# Reading a nanobody's interface with a restriction endonuclease

The target, a restriction endonuclease or one domain of it: MILKDKYEIPKDLFDEAYDYANKSKRYTSNRHDFHKGGLSNKRQKMFEGKLGEKAVKMFFNDNNINYKEDSTNFDERDDYDFLLENNTISLKIDVKTRTEDFHIRTLEMVEQAKSHPKDIFISVRLYRETNTVELLGWFTFKDMIEKNQIENLGYLDNYVMYDSDLRPMEDFEKILTKFKSTS

The starting binder, a nanobody: QVQLVETGGGLVQAGGSLRLSCAASGRTFSIDAMAWFRQAPGTEREFVALILVHGITDYADSVKGRFVISRDNDKNMAYLQMNSLKSEDTAIYYCGAGVDNEFPGNPKESVYDYWGQGTQVTVSS

Co-folded model of the target and the binder:
């Protein structure tokens, strides 16, 4: 399995992520905008999340993985970021992107987990200064449910997975081999 | 070994309700997921609903809002409450159970290791 320490996001994928975040006029920045690249706070978070997804796409491509990307419009939420599918199983994957050095946990809202369950979560860190992404680790829905760490972080309950709870990316190979592309 | 027995099938008028039960017995250590599938004559078996040991559910689009799956983990029972029944719901309903699966709760048949013999549901117009 090919795994890089960090994924430098190439210009074409960067531009795709930026265009995705910038598609709706209701999210256009105003003159008091403090965001990098002129995006609103909400659009900046969408852009950063999409950059995390691009790094995972690069990882899958490096390993010749057959996947589908979420093709829904940005107004439709929470289907999946990636789908891995063969004749026997379908795996919905979400990418969880974080940007701050002090973030040590990955969150999934309890109601989101109930209404739009995913099979796998990949935790990534975006380094804004270099547009590089580190793949921190992964966990399954079963890992999250069995760990059962729930915190109220203001107003909604979240499942919490700390960095120590993540499976190392090296262990993801056993999943990936089931979805290799025939070239 | 897990044995599954479905009960509660029968004849019901359109717009009516019916409740199916699935009892799991035998040498079981963990049932991660229980599911209902159905098969009408001349069709492939189709996913209806699933429930995980922790209460998370999923439904086929054709039954969302009409059917409710539940389970009693202490009794290893699953239930399917079927409301607002239509003639299209006429089928043999099968209960499936997944044991110790890393990815429980999948709409594909292959992730369920054990199956009951089915119970007939007939919806008359």
């Amino acid at each position: 399995m090919i795994l890089k320490d960090k994924y430098e996001i190439p210009k074409d994928l960067f531009d795709e992520a930026y265009d995705y975040a910038n598609k709706s006029k209701r999210y256009t920045s105003n003159r008091h905008d403090f965001h990098k690249g002129g995006l609103s706070n909400k659009r900046q978070k969408m852009f950063e999340g999409k950059l995390g997804e691009k790094a995972v796409k690069m990882f899958f491509n490096d390993n010749n993985i057959n996947y589908k990307e979420d093709s829904t419009n940005f107004d439709e939420r929470d289907d999946y970021d990636f789908l891995l599918e063969n004749n026997t199983i379908s795996l919905k994957i979400d990418v969880k992107t974080r940007t701050e050095d002090f973030h040590i946990r990955t969150l999934e809202m309890v109601e989101q987990a109930k209404s739009h369950p995913k099979d796998i979560f990949i935790s990534v860190r975006l380094y804004r200064e270099t547009n590089t992404v580190e793949l921190l680790g992964w966990f399954t829905f079963k890992d999250m449910i069995e760990k059962n760490q729930i915190e109220n972080l203001g107003y909604l309950d979240n499942y919490v997975m700390y960095d120590s709870d993540l499976r190392p990316m090296e262990d993801f190979e056993k999943i990936l081999t089931k979805f290799k592309s025939t070239s | 070994q897990v044995q599954l027995v479905e009960t509660g099938g029968g004849l019901v008028q359109a717009g009516g309700s019916l409740r199916l039960s699935c009892a799991a017995s035998g040498r079981t250590f963990s049932i991660d997921a229980m599911a209902w599938f159905r098969q009408a004559p001349g069709t492939e078996r189709e996913f209806v609903a699933l429930i995980l040991v922790h209460g998370i559910t999923d439904y086929a689009d054709s039954v969302k809002g009409r059917f409710v799956i539940s389970r009693d983990n202490d009794k290893n029972m699953a239930y399917l409450q079927m409301n607002s029944l239509k003639s299209e719901d006429t089928a043999i309903y099968y209960c499936g159970a997944g044991v110790d699966n890393e990815f429980p709760g999948n709409p594909k048949e292959s992730v369920y290791d054990y199956w009951g013999q089915g119970t007939q549901v007939t919806v008359s117009s």

The site combines the target's strands and loop from Glu85 to Lys92, a helical stretch bearing Phe141, Lys142 and Ile145, and neighbors including Pro117, Ile120, Arg167 and Ile175. The nanobody meets it mainly through CDR2 and CDR3, numbered here sequentially rather than by an antibody scheme.

All structures and outcomes below are computed predictions, with no experiment behind them. Each variant is made from, and compared with, the best design so far, called the incumbent. Edited residues always belong to the binder.

## 1. Gly105 to Leu

Gly105 in CDR3 makes no steady contact with the target. What happens when it becomes leucine?

The calculation favors the variant, which becomes the incumbent. Leu105 packs against the target's Pro117, Asp119 and Phe141, probably covering nonpolar surface that glycine leaves bare.

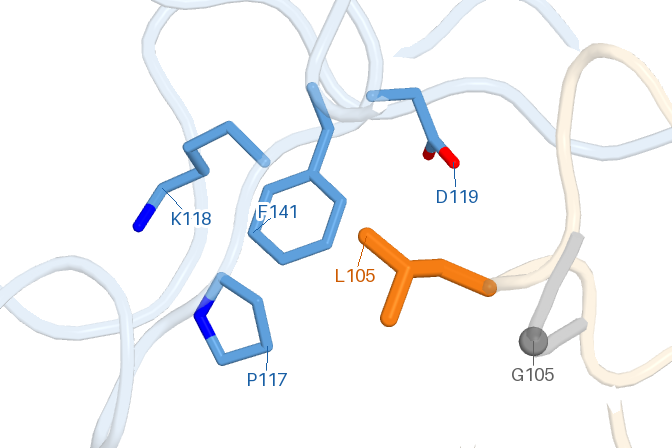
Gly105 to Leu near Pro117, Asp119 and Phe141, with the old residue gray, the new one orange and the target's residues blue. Dashes in these pictures mark polar contacts in a single prediction; a bond that most other predictions lack is treated as absent in the text.

## 2. Ser110 to Leu

Ser110 in CDR3 rests on the target's Thr88 and hydrogen-bonds to its backbone. How does leucine fare here?

By the model, this variant is far less likely to bind. No reliable pose emerges; leucine may be too bulky for a spot so close to the target's backbone.

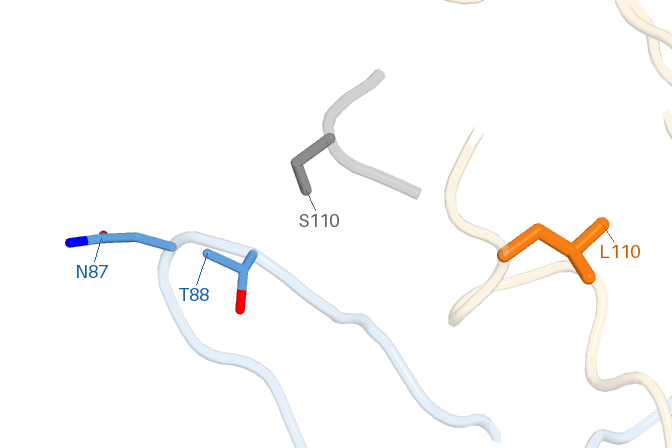
Ser110 to Leu, laid onto the incumbent's pose, beside the target's Asn87 and Thr88.

## 3. Pro107 to Arg

Pro107 in CDR3 only grazes the target's Ser90. What does arginine do in its place?

The variant is more likely to bind, by the model, and takes over as incumbent. Arg107 sits near the target's Lys92, another positive charge, so the contacts do not explain the gain.

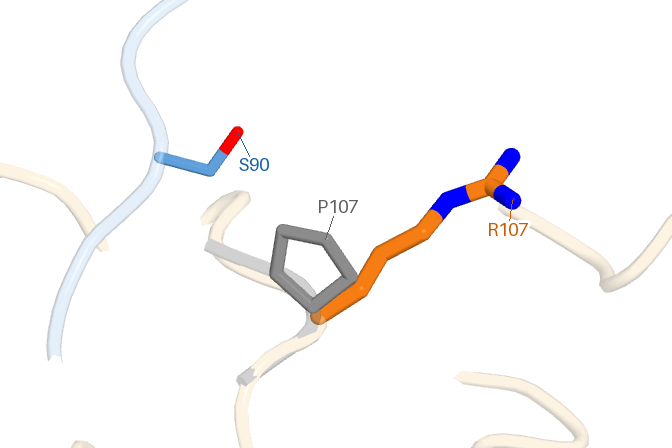
Pro107 to Arg beside the target's Ser90.

## 4. Leu52 to Tyr and Lys108 to Arg

Leu52 in CDR2 leans on the target's Phe141. Lys108 in CDR3 lies along target residues 87 to 90, forms a salt bridge with Glu85 and hydrogen-bonds to the backbone of Asn86. What follows from changing both?

The calculation disfavors the pair. Tyr52 touches Phe141 and Ile145, while Arg108 keeps the salt bridge but loses Asn86 and Asn87. The binder's Asn106 also gives up the target's Ile89. Neither edit can be blamed separately.

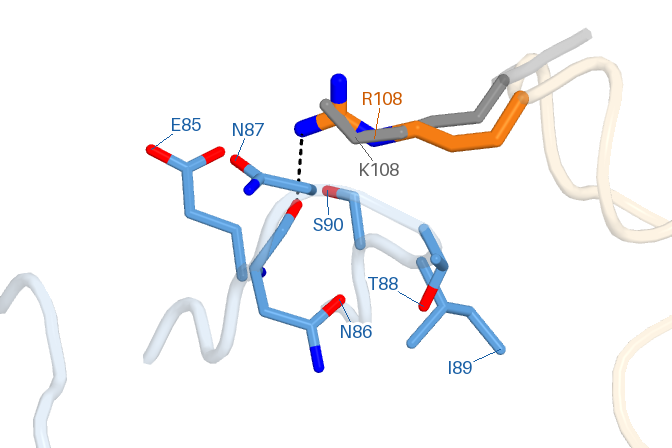
Lys108 to Arg along the target's Glu85 through Ser90.

## 5. Glu102 to Asp and Leu105 to Phe

In CDR3, Glu102 forms a salt bridge with the target's Arg167, and Leu105 covers its Pro117 and Phe141. How do a shorter acid and an aromatic ring compare?

Together they leave the design less likely to bind, by the model. Asp102 loses Arg167 and merely brushes Lys142, and Phe105 retains only Pro117. Either the shorter reach or the poorer packing could be responsible.

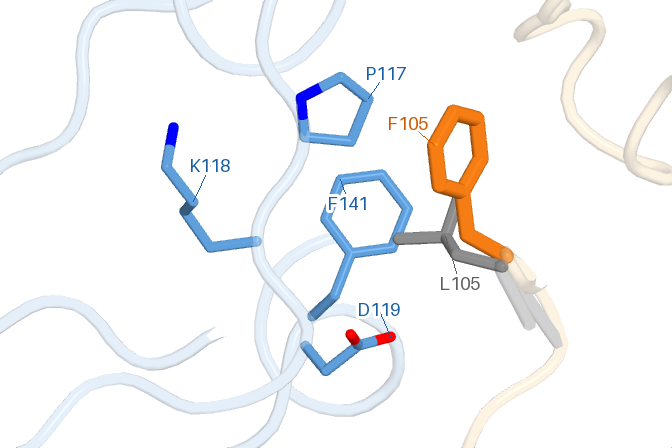
Leu105 to Phe near the target's Pro117, Asp119 and Phe141.

## 6. Lys108 to Glu

Lys108 still pairs with the target's Glu85 and runs along the residues up to Ser90. What does reversing its charge do?

The calculation finds little difference, and the incumbent stays. Glu108 touches only Thr88, which suggests that lysine's many contacts contribute less than they appear to.

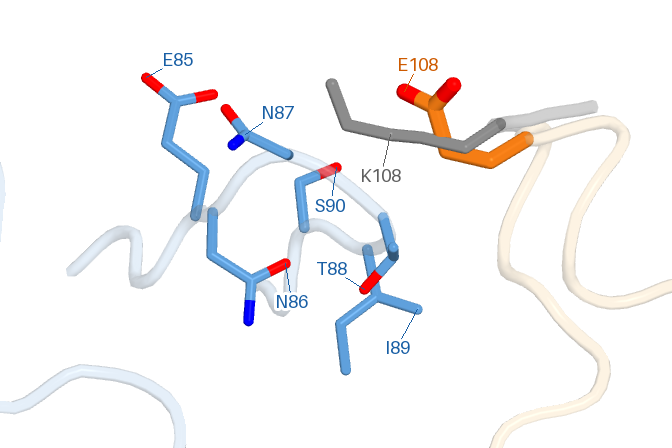
Lys108 to Glu along the target's Glu85 through Ser90.

## 7. His54 to Asn

His54 in CDR2 sits against the target's Ile145. How does the smaller asparagine compare?

It is about as likely to bind, by the model, and is not kept. Asn54 hardly reaches Ile145, so histidine's contact probably adds little.

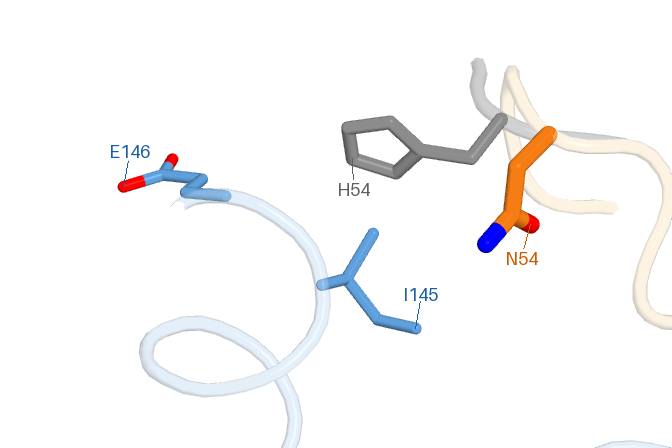
His54 to Asn near the target's Ile145 and Glu146.

## 8. Leu52 to Tyr and Ser110 to Ala

Leu52 contacts the target's Phe141, and Ser110 holds Thr88 through packing and a hydrogen bond. What comes of enlarging the first and trimming the second?

This pair is favored by the calculation, and both edits enter the incumbent. Tyr52 stays on Phe141, Ala110 rests on Thr88 without the hydrogen bond, and the binder's Ile56 picks up the target's Lys114. Aromatic packing may help at 52, and small size seems to matter more than a hydroxyl at 110, but the credit cannot be divided.

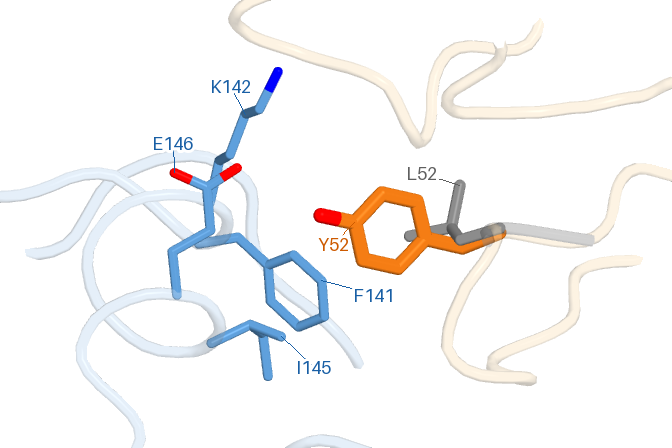
Leu52 to Tyr near the target's Phe141, Lys142 and Ile145.

## 9. Tyr52 to Gln and Ile56 to His

Tyr52 lies on the target's Phe141, while Ile56, also in CDR2, spans its Lys114, Pro117 and Phe141. What is the effect of these more polar replacements?

The model rates the variant less likely to bind. Both new residues touch Phe141, but His56 loses Pro117, and the binder's Asp32 ends up near a like charge, the target's Glu146. Poorer nonpolar packing is a plausible cause, though neither edit is isolated.

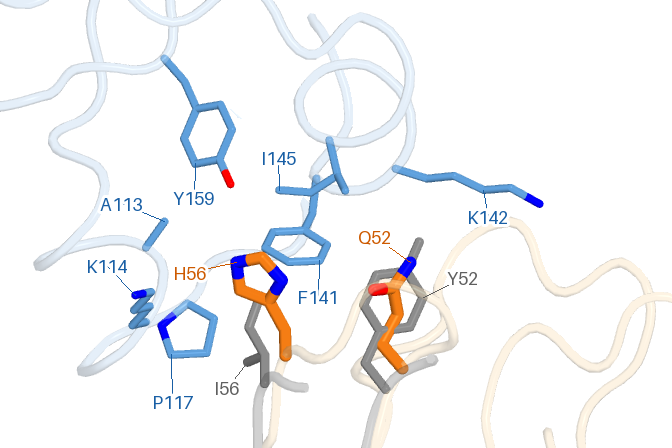
Ile56 to His and Tyr52 to Gln near the target's Lys114, Pro117 and Phe141.

## 10. Leu105 to Tyr

Leu105 nestles against the target's Pro117 and Phe141. How does tyrosine do there?

It is strongly disfavored by the calculation. Tyr105 reaches both residues, but the binder's Tyr52 loses Phe141. A ring at 105 may crowd this patch, which would also fit the earlier phenylalanine variant.

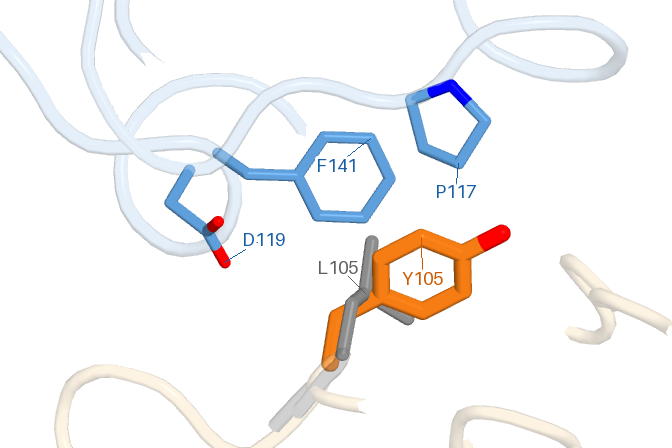
Leu105 to Tyr near the target's Pro117, Asp119 and Phe141.

## 11. Ile56 to Gln

Ile56 touches the target's Lys114, Pro117 and Phe141. What changes with glutamine?

The calculation neither favors nor disfavors it appreciably, so isoleucine stays. Gln56 loses Pro117, while the binder gains a salt bridge from Asp58 to the target's Lys92 and packing from Pro104 onto its Lys142. These changes may offset one another.

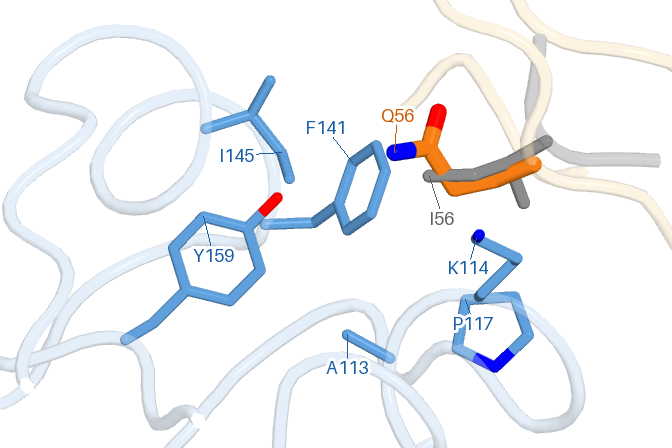
Ile56 to Gln near the target's Lys114, Pro117 and Phe141.

## 12. Asn101 to Asp and Asn106 to Leu

In CDR3, Asn101 makes a backbone hydrogen bond to the target's Lys142. Asn106 packs on its Ile89 and Ser90 and hydrogen-bonds to the Ser90 backbone. What if both are replaced?

The result is much less likely to bind, by the model, and has no dependable pose. Leucine's side chain cannot hydrogen-bond, and aspartate adds a charge that might disturb the loop; either could matter.

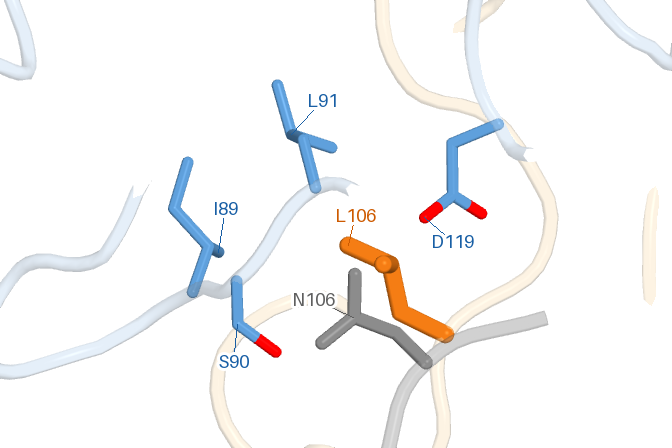
Asn106 to Leu near the target's Ile89, Ser90 and Leu91.

## 13. His54 to Ile and Val111 to Gln

His54 meets the target's Ile145, and Val111 in CDR3 now touches its Ile89. How does the design respond to one less polar residue and one more polar?

The calculation favors the combination, making it the incumbent. Ile54 packs on Ile145, and Gln111 keeps Ile89 while adding a hydrogen bond to the Thr88 backbone. The binder's Glu102 also gains a salt bridge with the target's Lys174. Any of these could contribute.

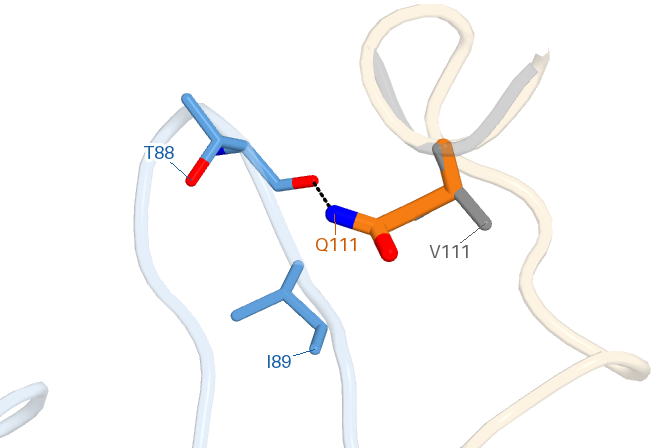
Val111 to Gln beside the target's Thr88 and Ile89.

## 14. Tyr52 to Arg

Tyr52 presses on the target's Phe141. What does arginine make of that position?

Binding becomes far less likely, by the model. Arg52 still touches Phe141, so the contacts alone do not explain the drop. A positive charge may be costly on this nonpolar patch beside the target's Lys142.

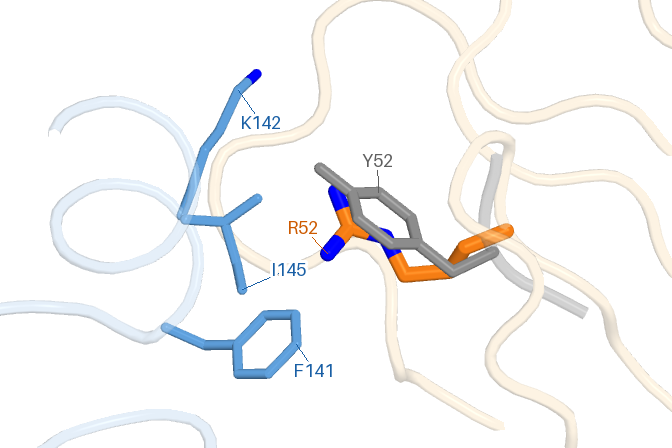
Tyr52 to Arg near the target's Phe141, Lys142 and Ile145.

## 15. Phe103 to Met

Phe103 in CDR3 sits among the target's Leu91, Ile120, Thr140 and Ile175. How does methionine, also hydrophobic, compare?

The calculation heavily disfavors it and yields no trustworthy pose. The broad, rigid ring probably fills this pocket in a way a flexible chain cannot.

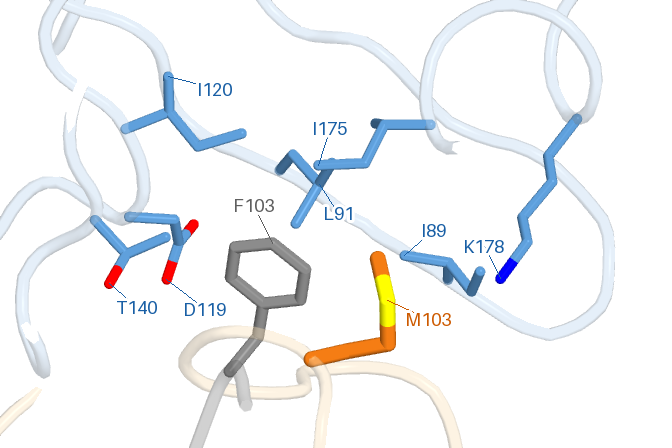
Phe103 to Met among the target's Leu91, Ile120, Thr140 and Ile175.

## 16. Asn101 to Ser

Asn101 has its backbone hydrogen bond to the target's Lys142. What happens with serine?

The variant is less likely to bind, by the model. Ser101 loses the bond and scarcely meets Lys142. Asparagine may help hold the loop in the shape that bond requires.

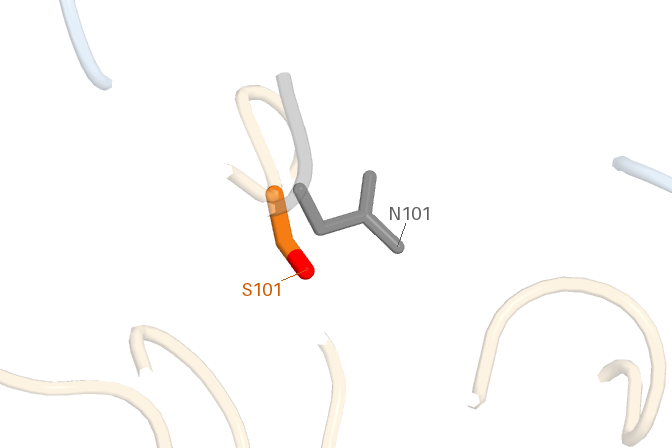
Asn101 to Ser, with no target residue close enough to be drawn.

## What this target wants from a binder

The best design is the incumbent from variant 13: QVQLVETGGGLVQAGGSLRLSCAASGRTFSIDAMAWFRQAPGTEREFVALIYVIGITDYADSVKGRFVISRDNDKNMAYLQMNSLKSEDTAIYYCGAGVDNEFPLNRKEAQYDYWGQGTQVTVSS

It carries Tyr52, Ile54, Leu105, Arg107, Ala110 and Gln111. The calculation favors it greatly over the start and predicts its interface with confidence.

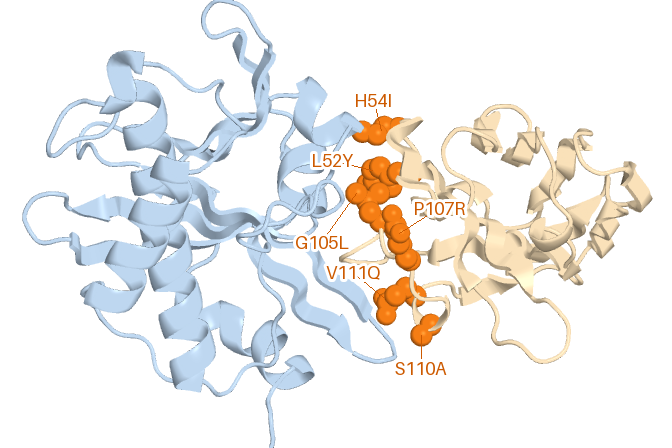
The final complex, with the target pale blue, the binder pale orange and side chains that differ from the start as orange spheres.

The predictions favor a hydrophobic center: Phe103 in the target's Leu91, Ile120, Thr140 and Ile175 pocket, Leu105 on its Pro117 and Phe141, and an uncharged packing residue such as Tyr52 on Phe141.

Around that center, they support keeping the binder's Asn101 at Lys142, Asn106 at Ser90 and Glu102 within reach of Arg167 and Lys174. Beside the target's Thr88, the favored design has a small residue at 110 and a hydrogen-bonding glutamine at 111. The evidence for 102, 106 and 111 comes only from paired edits. Arg107 is favored for unclear reasons, while positions 54, 56 and 108 each tolerate a polar replacement.

The changes to avoid, by the model, are methionine at 103, tyrosine and perhaps other rings at 105, arginine at 52, bulk at 110 and serine at 101.